Scientist: The target is the mRNA interferase MazF from Actinomycetes: MTRSGGPPPQVLRGRIVAAVIDEELGEKYYLVVSNNRRNRRLDDFLAVRLTTSRKPDLDTIVTIDDPQSSWTGAVLCDDIVAIFKSEVTREEGALSPSTMSRVDQALRSALSL

The starting design is an antibody Fv, numbered sequentially along each chain: VH: QVQLVQSGAEVKKPGSSVKVSCKASGYLDDDKAISWVRQAPGQGLEWIGGIPLYNGETNYNAKFQGRVTITVDKSTTTAYMELSSLRSEDTAVYFCARSDLIKVAGAFDVWGQGTTVTVSS VL: DIQMTQSPSSLSASVGDRVTITCKASQSIYKKLAWYQQKPGKAPKFLIYAADNLASGVPDRFSGSGSGTDFTLTISSLQPEDFATYFCQQYYSLPLTFGQGTKLEIK

A model of the two together, with the target as the first chain:
């Protein structure tokens, strides 16, 4: 986990970052889904976006409906993108374990695994 | 950084309407909402209503239902609030405020500077 | 509607004091509570969200706690710039509602 006073922590699976990957789209929140060995070794990581936009009822889209979570909206597990660490503007919290379990299943569905 | 800049002060007669504008100095994207909050002199804060950008479906405090219209023009990144049938008790400072619907849906992380509306004969 | 009740309505304190302001919701709002600071003639300033997370740029002498119905804002060592009115706000359900405010005055 992160330390105080040192360089920013590395990008870790299950964490949410804010990033600008497209100037037209602007700053959005992304959930890191790539494994931590890759996250440590490469300049980019794989992520899926959090969005409020209305979505089809697909098993690859996870609605965040936990009232204990500060996060809302939906996780687009079928829209996997690569994000450079230099594109990250802020590191934020994480989704609940129950929501992450649903994300894991949605990612398997999106990739037919 | 996002700023919300509101239109200038208004002096209105009872029974008339006022329309306040709120221009965002950056993208006002679909993951945001704009709300309007007022504060009468020496009083607390009162939520009037809001508009989430992703669906445009306004929500109004029942106290103002029927007298208020909130809109947004995405092309100019400007939100508007129009309050009709003004009374003296509508004298207040009117704020627009932004909410990040993903992180803090319903809390207001950016506020406009406020617009004073005075309703007097 | 969810009623938000702050205590005290006002208090006097000196620079360096530890100050605690409470906010009670009429029903559970989980951790969907924000705190704002407002100085006369100014817009409210975002301080805390989700009951205990500091907003960007807020000094660490500010802290929040609570969940459910009972919430607390604490200023650990009061500074001259902290004399202001403080509002809590629930964002669990519509309509969004604020506490009546707590005015913090210099003693």
């Amino acid at each position: 986990m992160t330390r105080s006073g040192g360089p920013p922590p590395q990008v870790l699976r299950g964490r949410i970052v804010a990033a600008v990957i497209d100037e037209e789209l602007g700053e959005k929140y992304y959930l890191v889904v790539s494994n931590n060995r890759r996250n440590r070794r490469l300049d980019d990581f794989l992520a899926v976006r959090l969005t409020t936009s209305r979505k089809p009822d697909l098993d690859t889209i996870v609605t965040i409906d936990d009232p204990q979570s500060s996060w809302t909206g939906a996780v687009l597990c079928d829209d996997i993108v690569a994000i450079f660490k230099s594109e990250v503007t802020r590191e934020e919290g994480a989704l609940s374990p129950s929501t992450m379990s649903r994300v894991d299943q949605a990612l398997r569905s999106a990739l037919s695994l | 950084q996002v700023q919300l800049v509101q239109s200038g002060a208004e002096v209105k007669k009872p029974g008339s309407s006022v329309k306040v504008s709120c221009k965002a100095s950056g993208y006002l994207d679909d993951d945001k909402a704009i709300s309007w909050v007022r504060q009468a002199p020496g009083q607390g804060l009162e939520w009037i209503g809001g508009i989430p950008l992703y669906n445009g479906e306004t929500n109004y405090n029942a106290k103002f239902q029927g007298r208020v219209t909130i809109t947004v023009d995405k092309s100019t990144t400007t939100a508007y609030m129009e309050l009709s049938s003004l009374r003296s008790e509508d004298t207040a400072v009117y704020f627009c405020a932004r909410s990040d619907l993903i992180k803090v849906a319903g809390a207001f992380d950016v506020w406009g500077q406020g617009t004073t509306v005075t309703v007097s004969s | 509607d969810i009623q938000m009740t702050q205590s005290p309505s006002s208090l006097s304190a000196s620079v360096g004091d530890r100050v605690t302001i409470t906010c009670k919701a009429s029903q559970s709002i989980y951790k969907k509570l924000a705190w704002y600071q407002q100085k006369p003639g100014k817009a409210p300033k975002f301080l805390i969200y989700a009951a205990d997370n500091l907003a960007s740029g807020v000094p660490d002498r500010f802290s929040g706690s609570g969940s459910g119905t009972d919430f607390t804002l604490t200023i650990s060592s009061l500074q001259p710039e902290d004399f202001a009115t403080y509002f809590c706000q629930q964002y669990y359900s519509l309509p969004l509602t604020f506490g009546q405010g707590t005015k913090l005055e210099i003693k």

How does it sit?

Colleague: Every structure and effect here is a computed prediction about the interface, not a measurement. In heavy CDR3, Ile102 nestles among target Tyr29, Leu50, Thr51, Thr52 and Trp71, Asp100 hydrogen-bonds to target Tyr29, and Lys103 forms a salt bridge with target Glu92. Heavy Asp29 and Asp31 pair with target Lys28, while light Tyr30 and Lys32 meet the target loop from Pro67 to Ser69. Each mutant is compared with the reference, the best design so far.

Scientist: What does heavy Ile102Thr do?

Colleague: It is predicted to weaken binding greatly. The mutant has no reliable pose, so its contacts are unknown. Smaller, polar threonine probably cannot replace isoleucine's hydrophobic packing.

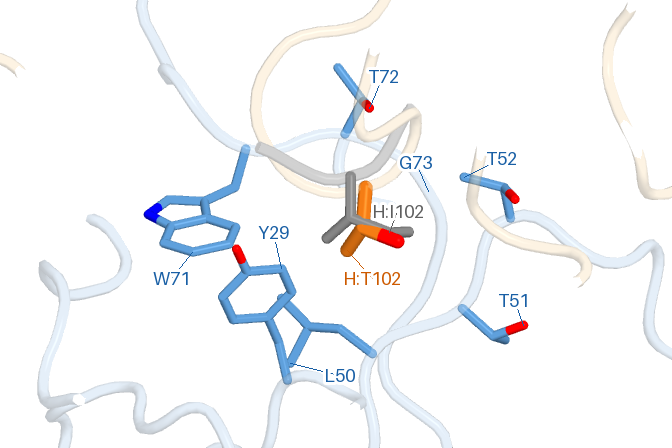
Heavy Ile102Thr, with the old side chain gray, the new one orange and target residues blue, including Tyr29, Leu50 and Trp71. Here and below, any dashes link polar atoms that lie close in one sampled model; the text goes by what most predictions agree on, which may be fewer bonds.

Scientist: And heavy Ile102Phe?

Colleague: The modelled interaction gets much weaker, again without a trustworthy pose. Phenylalanine is hydrophobic too, which suggests that the site also selects for size and shape.

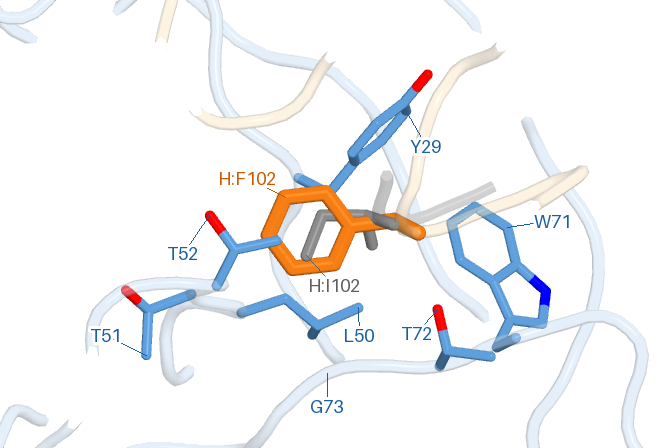
Heavy Ile102Phe among target Tyr29, Leu50, Thr52 and Trp71.

Scientist: What about heavy Ile102Tyr?

Colleague: It is predicted to destabilize the complex severely, and the antibody cannot be placed with confidence. A bulky ring may fit poorly and disturb this position's backbone hydrogen bond with target Thr72. Isoleucine stays.

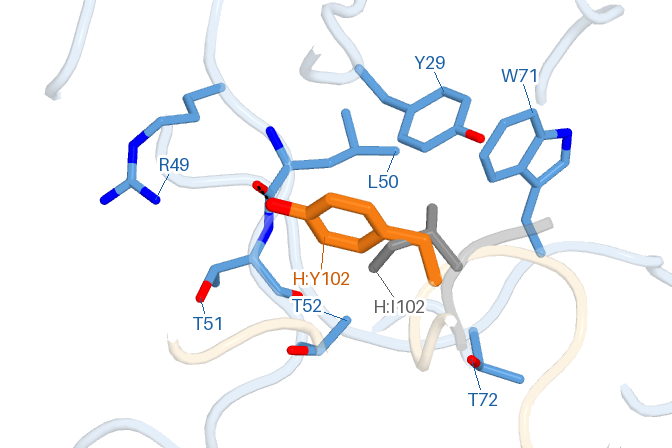
Heavy Ile102Tyr with target Tyr29, Arg49, Leu50 and Trp71.

Scientist: How does heavy Ala105Thr fare?

Colleague: It is predicted to weaken binding and is dropped. Alanine only grazes target Thr72, whereas threonine hydrogen-bonds to it, and heavy Lys103 no longer sits near the similarly charged target Arg90. Both changes look favorable, so the contacts don't explain the loss.

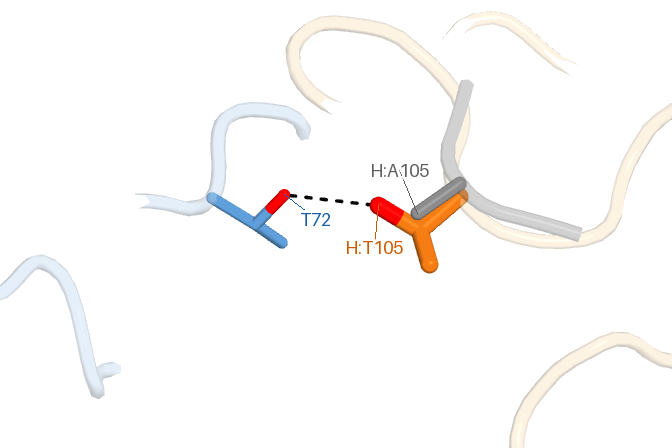
Heavy Ala105Thr beside target Thr72.

Scientist: And its neighbor, heavy Val104Gly?

Colleague: The modelled interaction gets stronger, making this the reference. Valine hardly reaches target Ser70, but glycine forms a hydrogen bond with it, backbone to backbone. Having no side chain may let the loop bend into the necessary geometry.

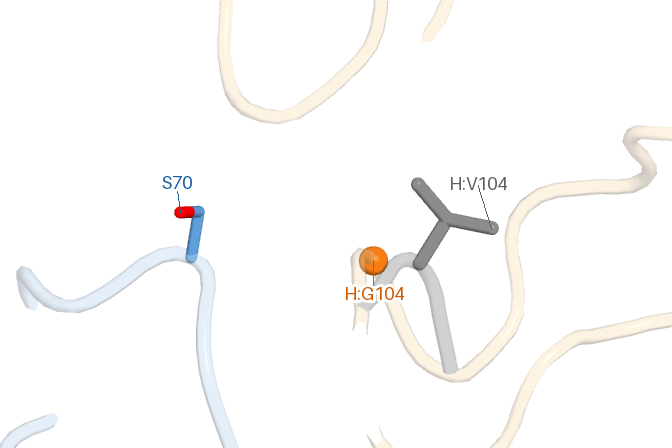
Heavy Val104Gly beside target Ser70.

Scientist: What happens with heavy Tyr54Arg, in CDR2?

Colleague: It is predicted to stabilize the complex and is carried forward. Tyrosine rests against target Thr52; arginine hydrogen-bonds to that residue and lies against target Ser53. Heavy Asp31 also gains packing with target Thr52, while heavy Asp30 loses its backbone bond there. The rearrangement may suit this polar loop despite placing arginine near the positive target Lys28, though no single contact is clearly responsible.

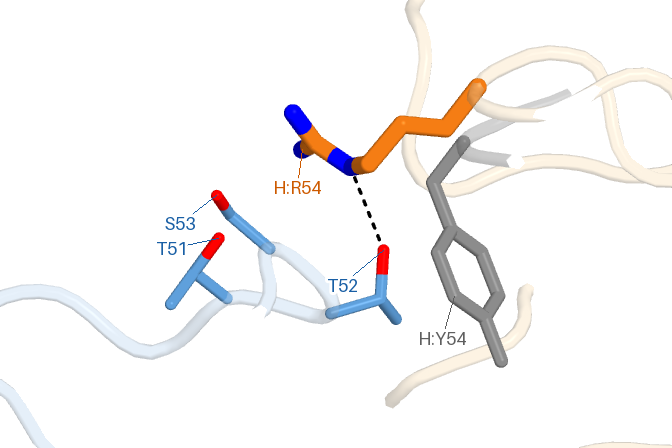
Heavy Tyr54Arg with target Thr51, Thr52 and Ser53.

Scientist: And heavy Gly56Asp, in the same loop?

Colleague: Predicted binding is essentially unchanged, so the reference stands. Neither residue makes a consistent target contact, leaving the added charge with no evident partner.

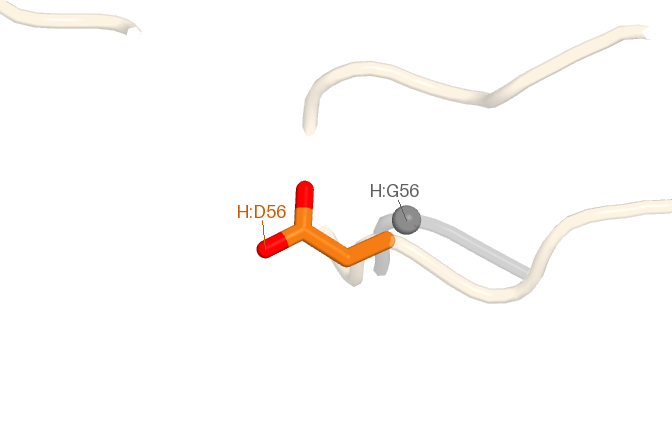
Heavy Gly56Asp, with no target residue close enough to draw.

Scientist: What about heavy Tyr27Gln + Asp30Ser + Ile102Leu?

Colleague: Together they are predicted to destabilize the complex, and none is kept. In heavy CDR1, Tyr27's packing against target Gly26 gives way to glancing contacts along target Glu23 to Glu27. Heavy Asp30 brushes target Lys28 and Thr52, and serine brushes only the latter. Leucine retains isoleucine's packing partners and backbone bond, adding another hydrogen bond to target Thr72. Elsewhere, light Tyr49 gains a hydrogen bond to target Glu92, but heavy Gly104 loses its bond with target Ser70. The losses may outweigh the gains, although no one mutation can be blamed.

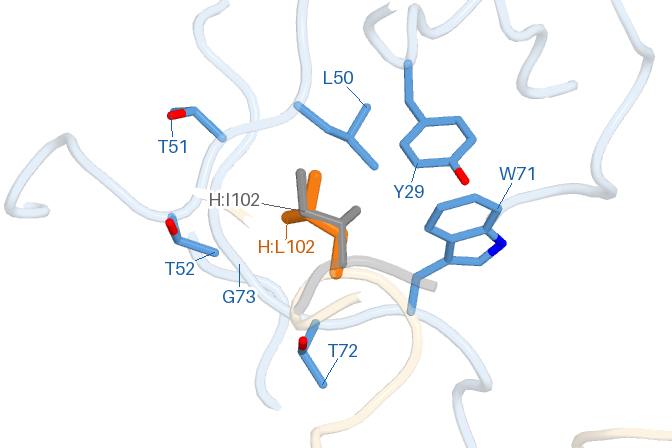
Heavy Ile102Leu among target Tyr29, Leu50, Trp71 and Thr72.

Scientist: What does light Asn53Met do?

Colleague: The modelled interaction stays about the same, and asparagine remains. This light CDR2 residue only skims target Ser70, and methionine makes no lasting contact, so little seems to be at stake.

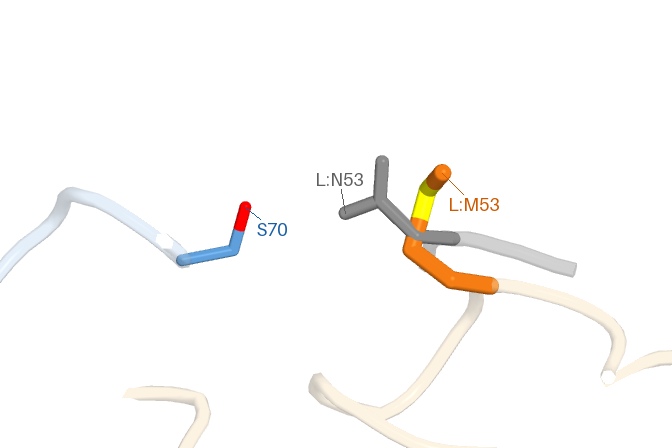
Light Asn53Met near target Ser70.

Scientist: And heavy Ala107Ser, back in CDR3?

Colleague: It is predicted to strengthen binding and joins the reference. Neither residue consistently touches the target, so the contacts offer no explanation. The added hydroxyl might influence the loop's shape.

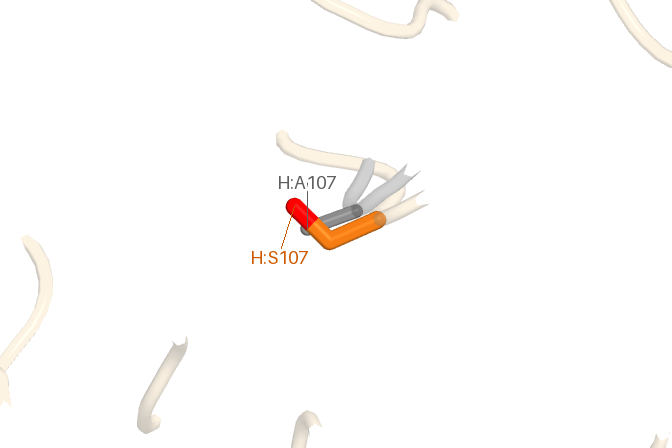
Heavy Ala107Ser, with no target residue near enough to show.

Scientist: How about heavy Pro52Glu + heavy Glu57Lys + light Tyr91His?

Colleague: The combination is predicted to stabilize the complex, and all three are carried forward. These positions, in heavy CDR2 and light CDR3, have no persistent target contact before or after, and light Lys32 loses its packing against target Pro67. That leaves the gain unexplained, and the credit belongs to the set.

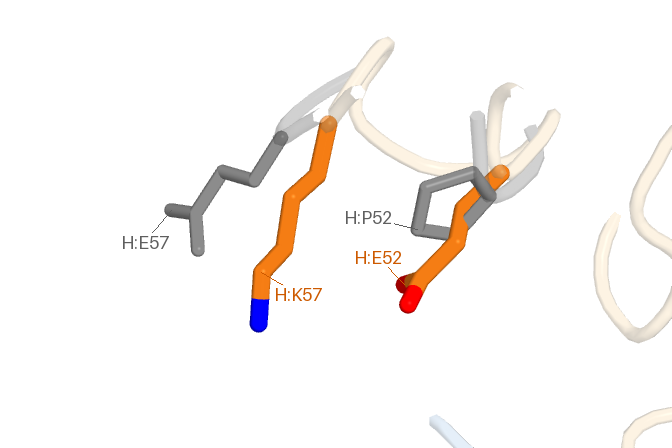
Heavy Pro52Glu + Glu57Lys, with no target residue within drawing range.

Scientist: What does heavy Asp100Thr do?

Colleague: The modelled interaction gets far weaker, so aspartate stays. It both packs against and hydrogen-bonds to target Tyr29, while the mutant has no dependable pose. Threonine's neutral, branched side chain presumably cannot reproduce the carboxylate's interaction.

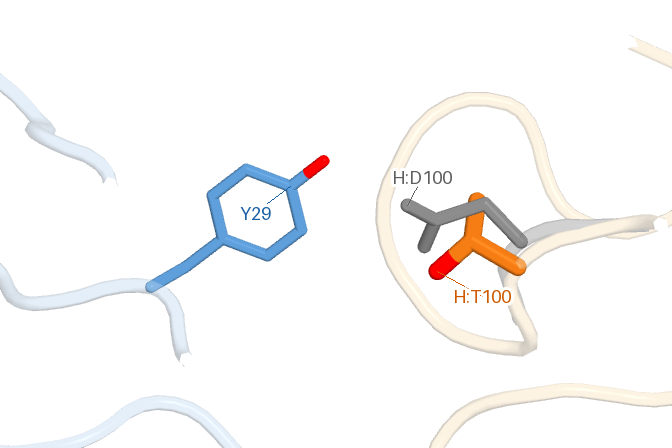
Heavy Asp100Thr beside target Tyr29.

Scientist: And heavy Arg54Gly?

Colleague: Predicted binding holds about level, and the reference keeps arginine. Glycine gives up hydrogen bonds to target Thr51 and Thr52 and packing with Ser53, and heavy Tyr27 no longer packs against target Gly26. However, a positive charge near target Lys28 and Arg49 also disappears. Relief of that repulsion may offset the lost contacts.

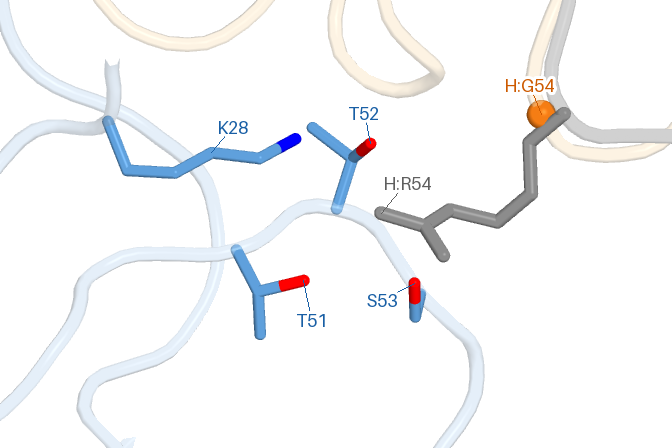
Heavy Arg54Gly with target Lys28, Thr51, Thr52 and Ser53.

Scientist: What about heavy Lys103Glu?

Colleague: It is predicted to weaken binding sharply and is discarded. Glutamate still lies against target Tyr29 and Trp71, even hydrogen-bonding to the tyrosine, and heavy Leu101 gains packing with target Thr52. But the salt bridge to target Glu92 becomes a meeting of negative charges, which probably outweighs those additions.

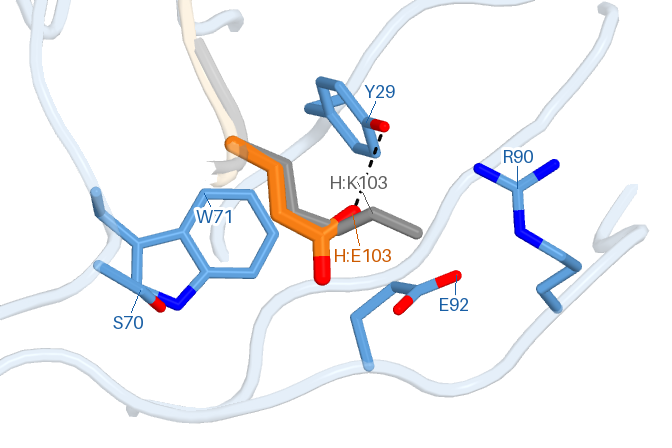
Heavy Lys103Glu with target Tyr29, Trp71, Arg90 and Glu92.

Scientist: And heavy Lys103Ile?

Colleague: This is predicted to destabilize the complex greatly, so lysine remains. Isoleucine preserves the packing against target Tyr29 and Trp71 and brings no charge repulsion, which points to the missing salt bridge with target Glu92 as a major cost.

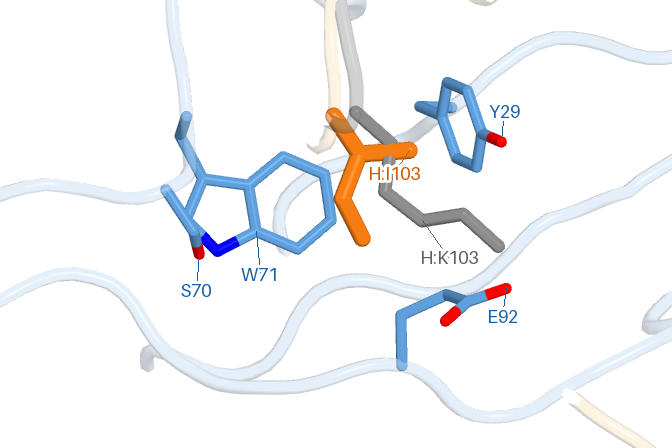
Heavy Lys103Ile with target Tyr29, Ser70, Trp71 and Glu92.

Scientist: Which design comes out best?

Colleague: The one with heavy Pro52Glu + Tyr54Arg + Glu57Lys + Val104Gly + Ala107Ser and light Tyr91His. Its modelled interaction is much stronger than the starting design's, and its interface is confidently predicted.

Its sequence is: VH: QVQLVQSGAEVKKPGSSVKVSCKASGYLDDDKAISWVRQAPGQGLEWIGGIELRNGKTNYNAKFQGRVTITVDKSTTTAYMELSSLRSEDTAVYFCARSDLIKGAGSFDVWGQGTTVTVSS VL: DIQMTQSPSSLSASVGDRVTITCKASQSIYKKLAWYQQKPGKAPKFLIYAADNLASGVPDRFSGSGSGTDFTLTISSLQPEDFATYFCQQHYSLPLTFGQGTKLEIK

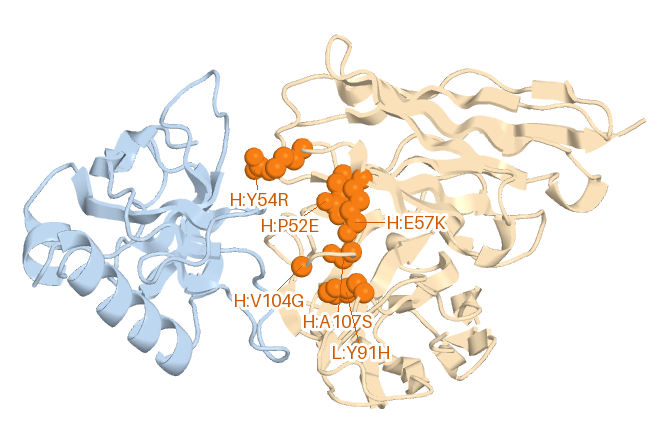
The final complex, with the target pale blue, the binder pale orange and side chains that differ from the start as orange spheres.

Scientist: So what does this target want from a binder?

Colleague: The predictions favor a heavy CDR3 anchored around target Tyr29 and Trp71: aspartate at 100 for hydrogen bonding, a branched aliphatic side chain like isoleucine at 102, lysine at 103 to pair with target Glu92, and glycine at 104 for a backbone bond with target Ser70. Serine is preferred to alanine at heavy 107. Heavy Asp29 and Asp31 complement target Lys28, though neither is tested by mutation. At heavy 54, arginine improves on tyrosine, yet glycine does about as well as arginine.

On the heavy chain, the predictions argue against aromatic rings or threonine at 102, losing the positive charge at 103, and threonine at 100 or 105.